Minibinder design against a DUF6957 domain-containing protein

Target, from Gammaproteobacteria (possibly one domain of the protein): MPGSPMPDEEALSYARKKFPFGNFCLVRDWLWLDIETTDAQRQALEKTQRQPALIYAHQVVFDSERRWDVGDFVRTSLLHQFSEGFHFRTLNSVYLLLGPGTRKPASADTISCLI

Starting binder, 94 residues: MPIYIDIEQGSSKNKKLHVILYVYDNDGDELLRVRYIGGTSFEVLRPEDPDDDVDEFLRELKERFEEAKDEEEFDEVLDLIKKDPLFLFDLYQF

This is the structural model for those sequences.
């Protein structure tokens, strides 16, 4: 999947303008995991404004909330909304997906084993 | 009161496991946000003044994590939270 082609400095400037109150994180080397669910599980997530997907990223570029240091890995919370081709919004943050990444399915058990 | 939990994980400084746990109501409003670092600390990030139902849940959670005296016990408590891979915990059952 293509992410944003913006270099890091441009992406940070973009993020500060778009999200002036913070709650954004720039990431690279990301993996979009579609979590295999039953219909009942999917419906339960939808009632709580969530979709069965998350991002696993090997490189934090910048986190406005300083939860993560530059170069850290992160596993996000579940997807709320994806927009603009690179805005991975959760209920708590927007993860801005920089550069290309991979999208693939994963079982819930596989997700539970990831660090 | 039906609630659900969502988790973020990452590496903090010195490669310690860093987990942020978010608790939401059914309307998607954030009731509670807590941080766990390597089984050594439990820190409430939000709210400053929880309502009675959230406060009861928080007391139970704090008691379980405060009883954990080392990283192995903390990891076991965290594993209980992670065993629901979709984080659909019911407050009544916690």
């Amino acid at each position: 999947m293509p992410g944003s082609p913006m270099p890091d400095e441009e992406a940070l400037s973009y993020a500060r303008k778009k999200f002036p109150f913070g709650n954004f994180c720039l990431v690279r080397d990301w993996l979009w995991l579609d979590i295999e669910t039953t219909d009942a599980q999917r419906q339960a997530l939808e009632k709580t404004q969530r979709q069965p997907a998350l991002i696993y990223a090997h490189q934090v570029v910048f986190d406005s909330e300083r939860r993560w240091d530059v170069g850290d890995f992160v596993r996000t919370s579940l997807l709320h909304q994806f927009s603009e081709g690179f805005h991975f919004r959760t209920l708590n943050s927007v993860y801005l997906l920089l550069g290309p990444g991979t999208r693939k399915p994963a079982s819930a058990d596989t997700i539970s084993c990831l660090i | 009161m039906p609630i659900y939990i969502d988790i973020e994980q990452g590496s903090s400084k010195n490669k310690k496991l860093h987990v942020i746990l978010y608790v939401y109501d059914n309307d998607g409003d954030e009731l509670l946000r807590v941080r766990y670092i390597g089984g050594t600390s439990f820190e409430v990030l939000r709210p400053e003044d929880p309502d009675d139902d959230v406060d009861e849940f928080l007391r139970e959670l704090k008691e379980r994590f405060e009883e954990a005296k080392d990283e192995e016990e903390f990891d076991e408590v965290l594993d209980l939270i992670k065993k629901d891979p979709l984080f659909l915990f019911d407050l009544y059952q916690f």

The site centers on a target strand running from Gly71 to Arg75 and the loop residues Thr76 to Leu78. Around it lie the target's Glu65, Arg67 and Trp68, a patch formed by Arg50, Leu91 and Asn92, and helical residues such as Leu45 and Ala108. The binder's first strand pairs with the target strand, while its second strand and third helix contact the surrounding surface. All structures and outcomes here are computed rather than measured, with effects on binding predicted by evaluating modelled interfaces.

Design 1. G10S adds a small side chain to the binder's first strand, where Gly10 only grazes the target's Trp68, Phe73 and Val74. The calculation shows no clear preference. Ser10 rests against Trp68 and Val74, apparently adding little, and the starting design remains the current lead.

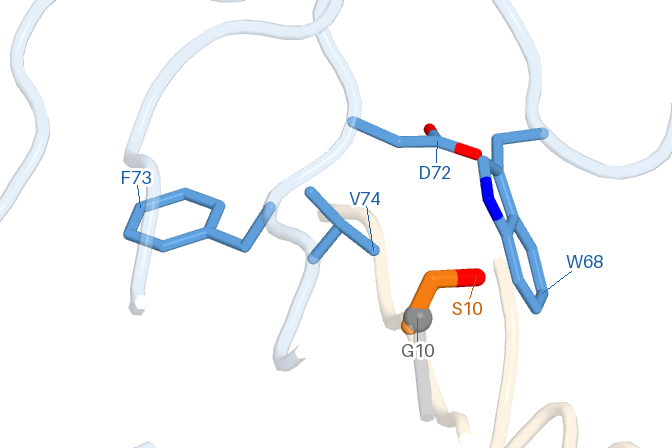
G10S near the target's Trp68, Phe73 and Val74, with the old residue gray, the new one orange and target residues blue. Dashes in these pictures mark polar contacts in a single prediction; the text counts only contacts that most of the models share.

Design 2. Q9I replaces a first-strand glutamine that pairs backbones with the target's Arg75 and also meets it through a side-chain hydrogen bond and close packing. The change is favored by the calculation and becomes the current lead. Ile9 keeps the backbone pairing and trades the other contacts for one with the target's Ile115. A branched, nonpolar side chain probably suits both the strand and this hydrophobic neighbor.

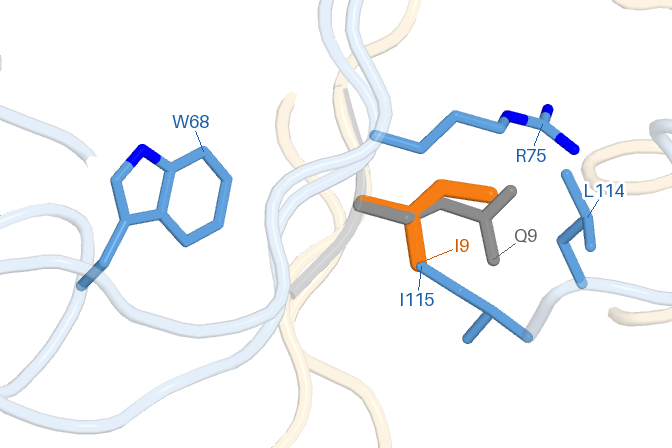
Q9I with the target's Trp68, Arg75, Leu114 and Ile115.

Design 3. Y24E changes the binder's second strand, where Tyr24 lies against the target's Leu91. The calculation favors it, and it joins Ile9 in the current lead. Glu24 forms a salt bridge with the target's Arg50 and a hydrogen bond to its Asn92. Complementing the arginine's charge seems to be worth more than the aromatic contact.

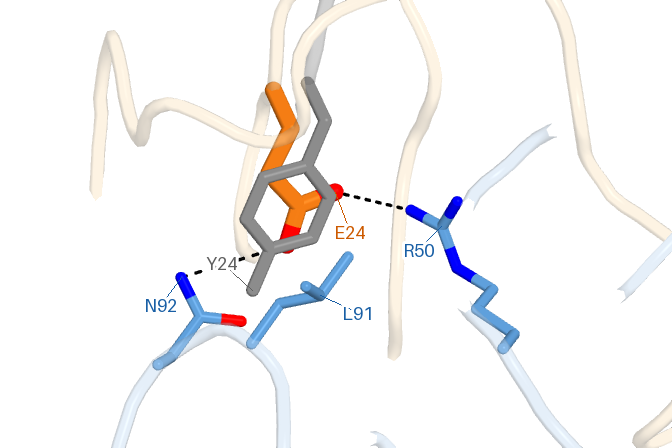
Y24E with the target's Arg50, Leu91 and Asn92.

Design 4. S11R lengthens a first-strand residue whose contact is a backbone hydrogen bond with the target's Phe73. The result is about level with the current lead, so the change is set aside. Arg11 keeps that bond and leans on the target's Phe73 and Ile115, but its charged tip finds no partner, which may explain the indifference.

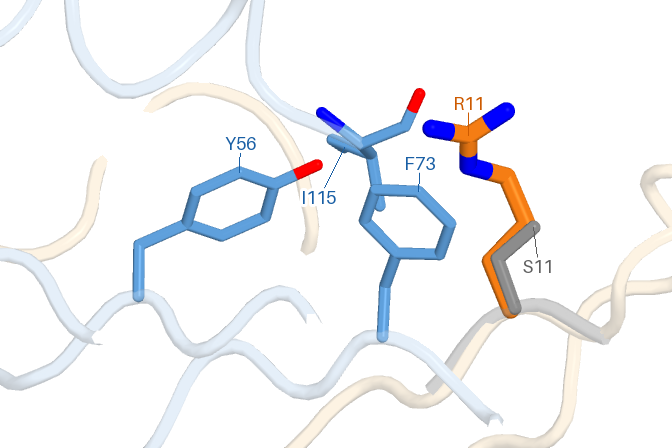
S11R with the target's Tyr56, Phe73 and Ile115.

Design 5. P85Q alters the binder's third helix, where Pro85 sits against the target's Ile35, Ala108 and Ile111. It is disfavored by the calculation and dropped. Gln85 only brushes the target's Leu45, Arg75, Ser77 and Leu78, and the binder's Glu8 loses its hydrogen bonds to Ser77. A flexible, polar side chain is likely a poor substitute for a compact ring on this nonpolar surface.

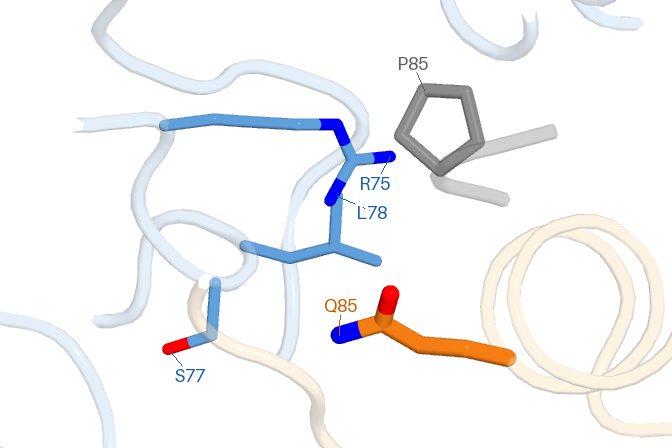
P85Q near the target's Arg75, Ser77 and Leu78, with the old binder overlaid on the new pose.

Design 6. Y92I replaces the binder's Tyr92, a third-helix residue with no lasting target contact. The calculation disfavors it, and the current lead stands. Ile92 makes no regular contact either, but the binder's Leu86 loses the target's Thr37, and its Leu88 loses Thr48 and Arg50. The effect is probably indirect, through the seating of the helix.

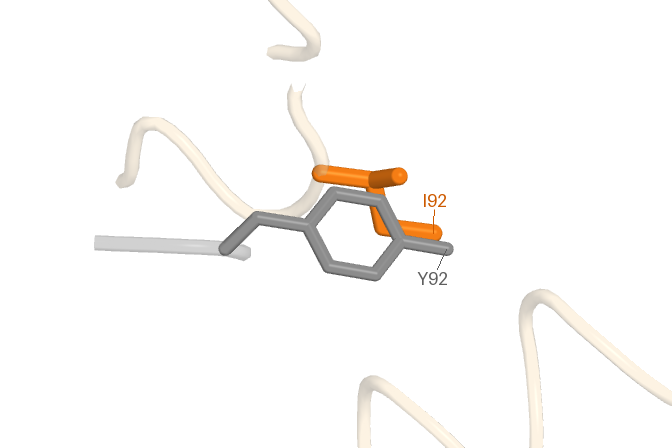
Y92I, with no target residue close enough to be drawn.

Design 7. E8D and S11R are made together in the first strand. Glu8 forms a salt bridge with the target's Arg67, hydrogen-bonds to Ser77 and Tyr95, and touches Trp68 and Thr76, while Ser11 pairs backbones with Phe73. The combination is favored by the calculation, and both changes enter the current lead. Asp8 preserves the salt bridge and hydrogen bonds, and Arg11 now hydrogen-bonds to the target's Tyr56 and the backbone of Leu114. The binder's Ile7 also gains backbone pairing with Ser77, suggesting that the shorter acid lets the strands close up. Since S11R alone was neutral, Asp8 appears to matter, either by itself or in cooperation with Arg11.

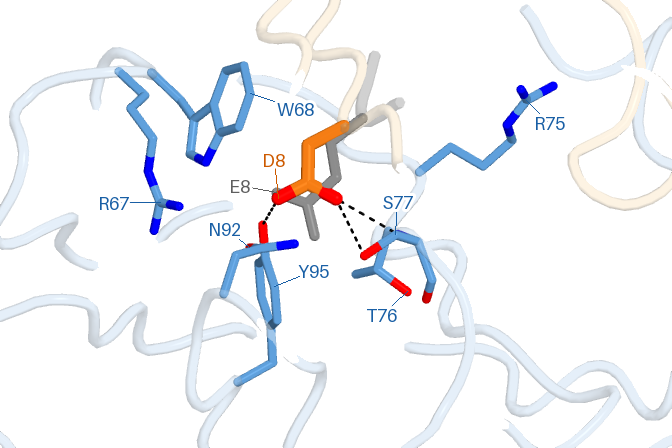
E8D with the target's Arg67, Trp68, Ser77 and Tyr95.

Design 8. E24R reverses the charge of the binder residue that forms a salt bridge with the target's Arg50. The calculation strongly disfavors the reversal, and Glu24 stays. Arg24 contacts the target's Leu91 and hydrogen-bonds to its backbone and to Asn92, but the bridge is gone, as is the one between the binder's Asp8 and the target's Arg67. Together with design 3, this suggests that Arg50 calls for a negative partner.

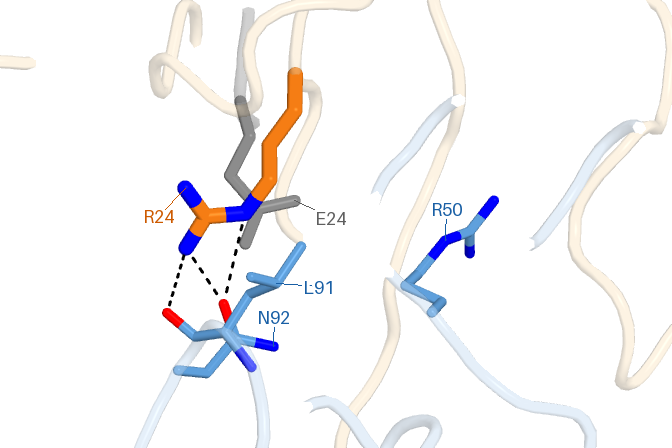
E24R with the target's Arg50, Leu91 and Asn92.

Design 9. L91F enlarges the binder's own Leu91, which sits in the third helix without consistently reaching the target. This change is disfavored and discarded. Phe91 finds no regular partner either, and the binder's Arg11 loses its hydrogen bond to the target's Leu114. The contacts offer no direct explanation.

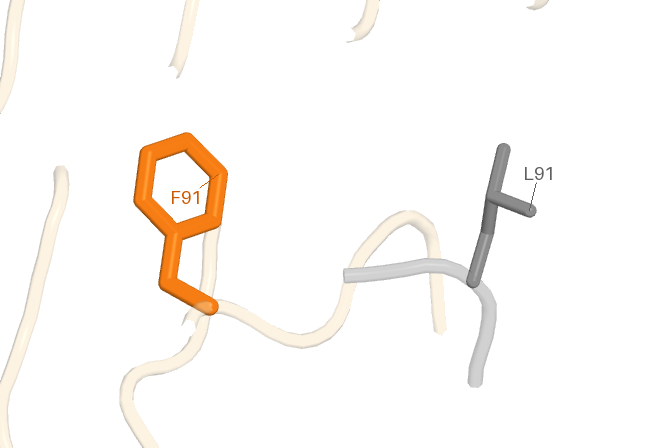
L91F, with the old binder overlaid on the new pose and no target residue near enough to draw.

Design 10. H18K replaces a second-strand histidine that rests on the target's Trp68. The calculation disfavors the lysine, so His18 is kept. Lys18 still touches Trp68 and adds salt bridges to the target's Asp69 and Asp72, yet the binder loses hydrogen bonds from Arg11 to Leu114 and from the Lys83 backbone to Arg75. The new charge pairs may not repay those losses, and a ring may fit the tryptophan better.

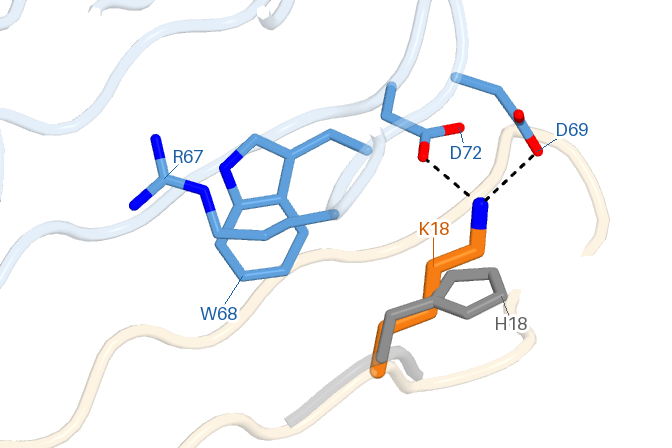
H18K with the target's Trp68, Asp69 and Asp72.

Design 11. Y22D puts an acid in the second strand, where Tyr22 hydrogen-bonds to the target's Arg67 and lies against Asn92. It is disfavored by the calculation and not retained. Asp22 keeps only the Asn92 contact, and the binder's Asp8 loses its salt bridge with Arg67. Aspartate is probably too short to replace a tyrosine that helps position this arginine.

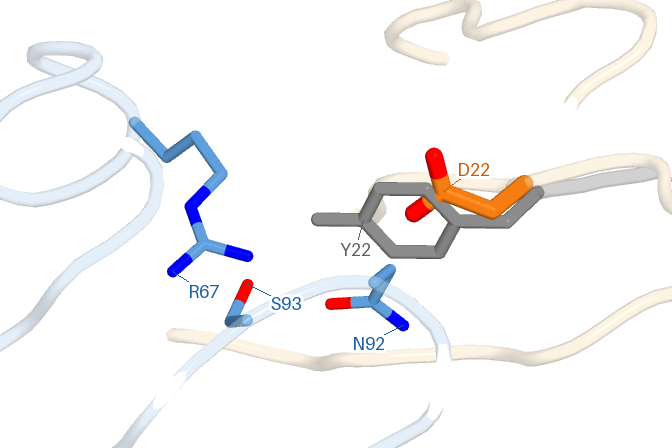
Y22D with the target's Arg67, Asn92 and Ser93.

Design 12. D27S removes a charge from a binder loop, where Asp27 hydrogen-bonds through its backbone to the target's Gln49. The calculation is essentially indifferent, and the current lead keeps Asp27. Ser27 makes the same bond, as expected for a contact that does not use the side chain.

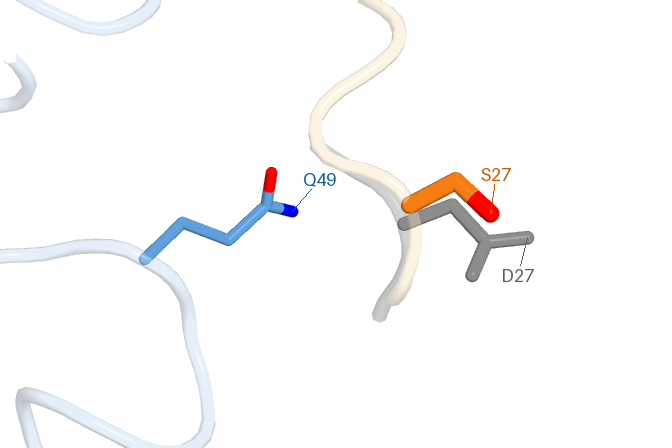
D27S with the target's Gln49.

Design 13. D84E lengthens the loop residue just before the binder's third helix, where Asp84 touches the target's Ala108. The longer acid is disfavored and left out. Glu84 has no persistent target contact, and on either side of it the binder's Lys83 loses its backbone bond to Arg75 and Pro85 loses Leu78. The charge is unchanged, so local fit is the likely cause.

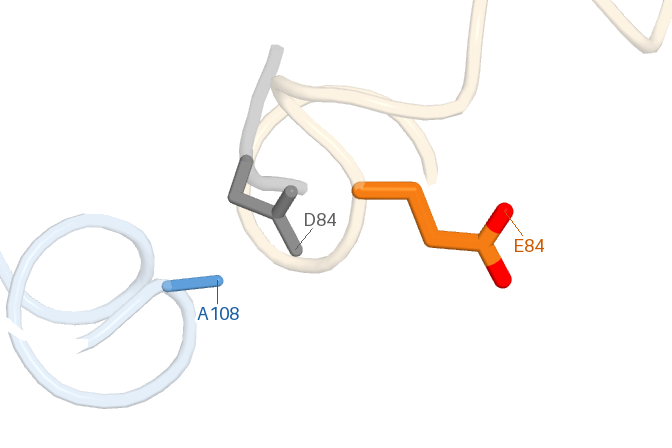
D84E with the target's Ala108.

Design 14. I9F and H18L change the binder's first and second strands together. Ile9 pairs with the target's Arg75 and touches Ile115, while His18 rests on Trp68. The calculation disfavors the pair, and neither is adopted. Both new residues keep those contacts, and Phe9 also lies along Arg75, but the backbone pairing between the binder's Ile7 and the target's Ser77 disappears. The strand may sit less well, though neither change can be singled out.

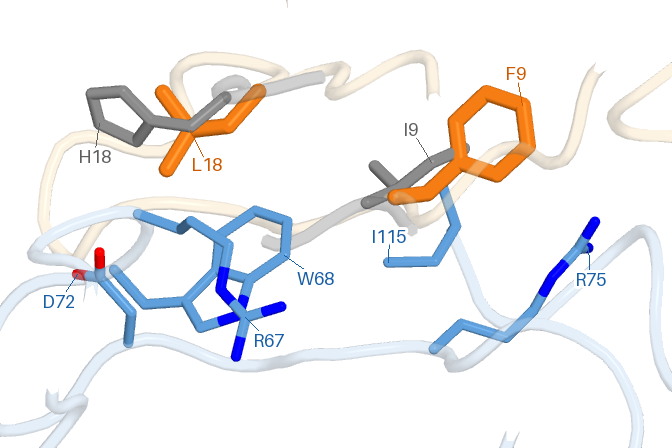
I9F and H18L with the target's Trp68, Arg75 and Ile115.

Design 15. G28Y places a large ring in a binder loop, where Gly28 just skims the target's Gln49 and Leu91. The change is disfavored by the calculation, leaving the current lead in place. Tyr28 contacts the target's Thr48, Gln49 and Leu91 and hydrogen-bonds to the Lys47 backbone, but the binder's Asp27 loses its bond to Gln49. The loop may need glycine's flexibility more than the added surface.

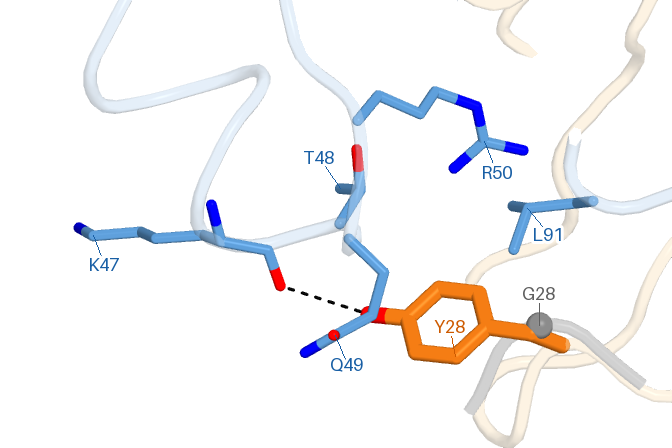
G28Y with the target's Lys47, Thr48, Gln49 and Leu91.

Design 16. R46I changes the binder's fourth strand, where Arg46 forms a salt bridge with the target's Glu65. The calculation disfavors it by a wide margin, and Arg46 stays. Ile46 makes no lasting target contact, and the bridge from the binder's Asp8 to the target's Arg67 also breaks. The long, positive side chain probably anchors this edge of the interface.

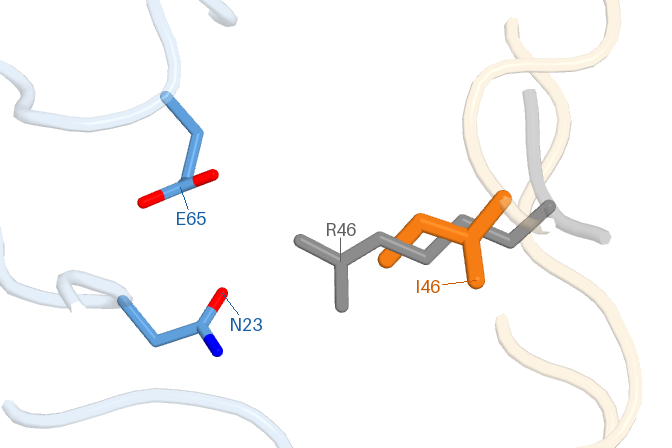
R46I with the target's Asn23 and Glu65.

Design 17. R11V and E30Y come together. The binder's Arg11 pairs with the target's Phe73 and hydrogen-bonds to Tyr56 and the Leu114 backbone, while Glu30, in a loop, scarcely meets the target's Asn92. The combination is strongly disfavored and set aside. Val11 keeps the pairing and touches the target's Ile115, which the binder's Ile9 now loses, and Tyr30 hydrogen-bonds to the backbone of the target's Leu91. Losing the arginine's side-chain bonds is a plausible cause, but E30Y may share the responsibility.

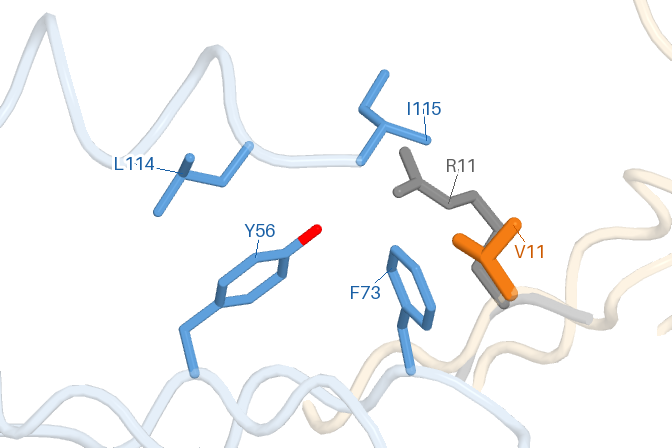
R11V with the target's Tyr56, Phe73, Leu114 and Ile115.

The best overall is design 7, which carries E8D, Q9I, S11R and Y24E. The calculation favors it far above the starting binder and models its interface with confidence.

Final binder: MPIYIDIDIGRSKNKKLHVILYVEDNDGDELLRVRYIGGTSFEVLRPEDPDDDVDEFLRELKERFEEAKDEEEFDEVLDLIKKDPLFLFDLYQF

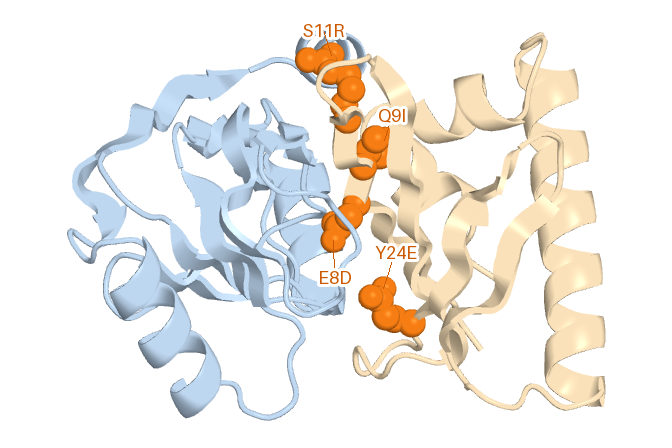
The final complex, with the target pale blue, the binder pale orange and the changed side chains as orange spheres.

For this target, the predictions favor a binder strand whose positions 7, 9 and 11 pair with the target's Ser77, Arg75 and Phe73. On that strand they prefer a branched, nonpolar residue at 9 against the target's Ile115, and a short acid at 8 facing Arg67, combined with an arginine at 11 that reaches Tyr56 and Leu114. Beyond it, they favor an acid at binder position 24 opposite the target's Arg50 and an arginine at 46 opposite Glu65. The binder's His18, Tyr22, Asp84 and Pro85 are best kept, whereas position 27 tolerates serine.

The predictions weigh against a positive charge facing the target's Arg50, removal of the partner for Glu65, a bulky ring at binder position 28 and glutamine at 85. They also argue for caution at binder positions 91 and 92, which matter without steadily touching the target. Added contacts, even salt bridges, are not favored in these designs when existing hydrogen bonds are lost along with them.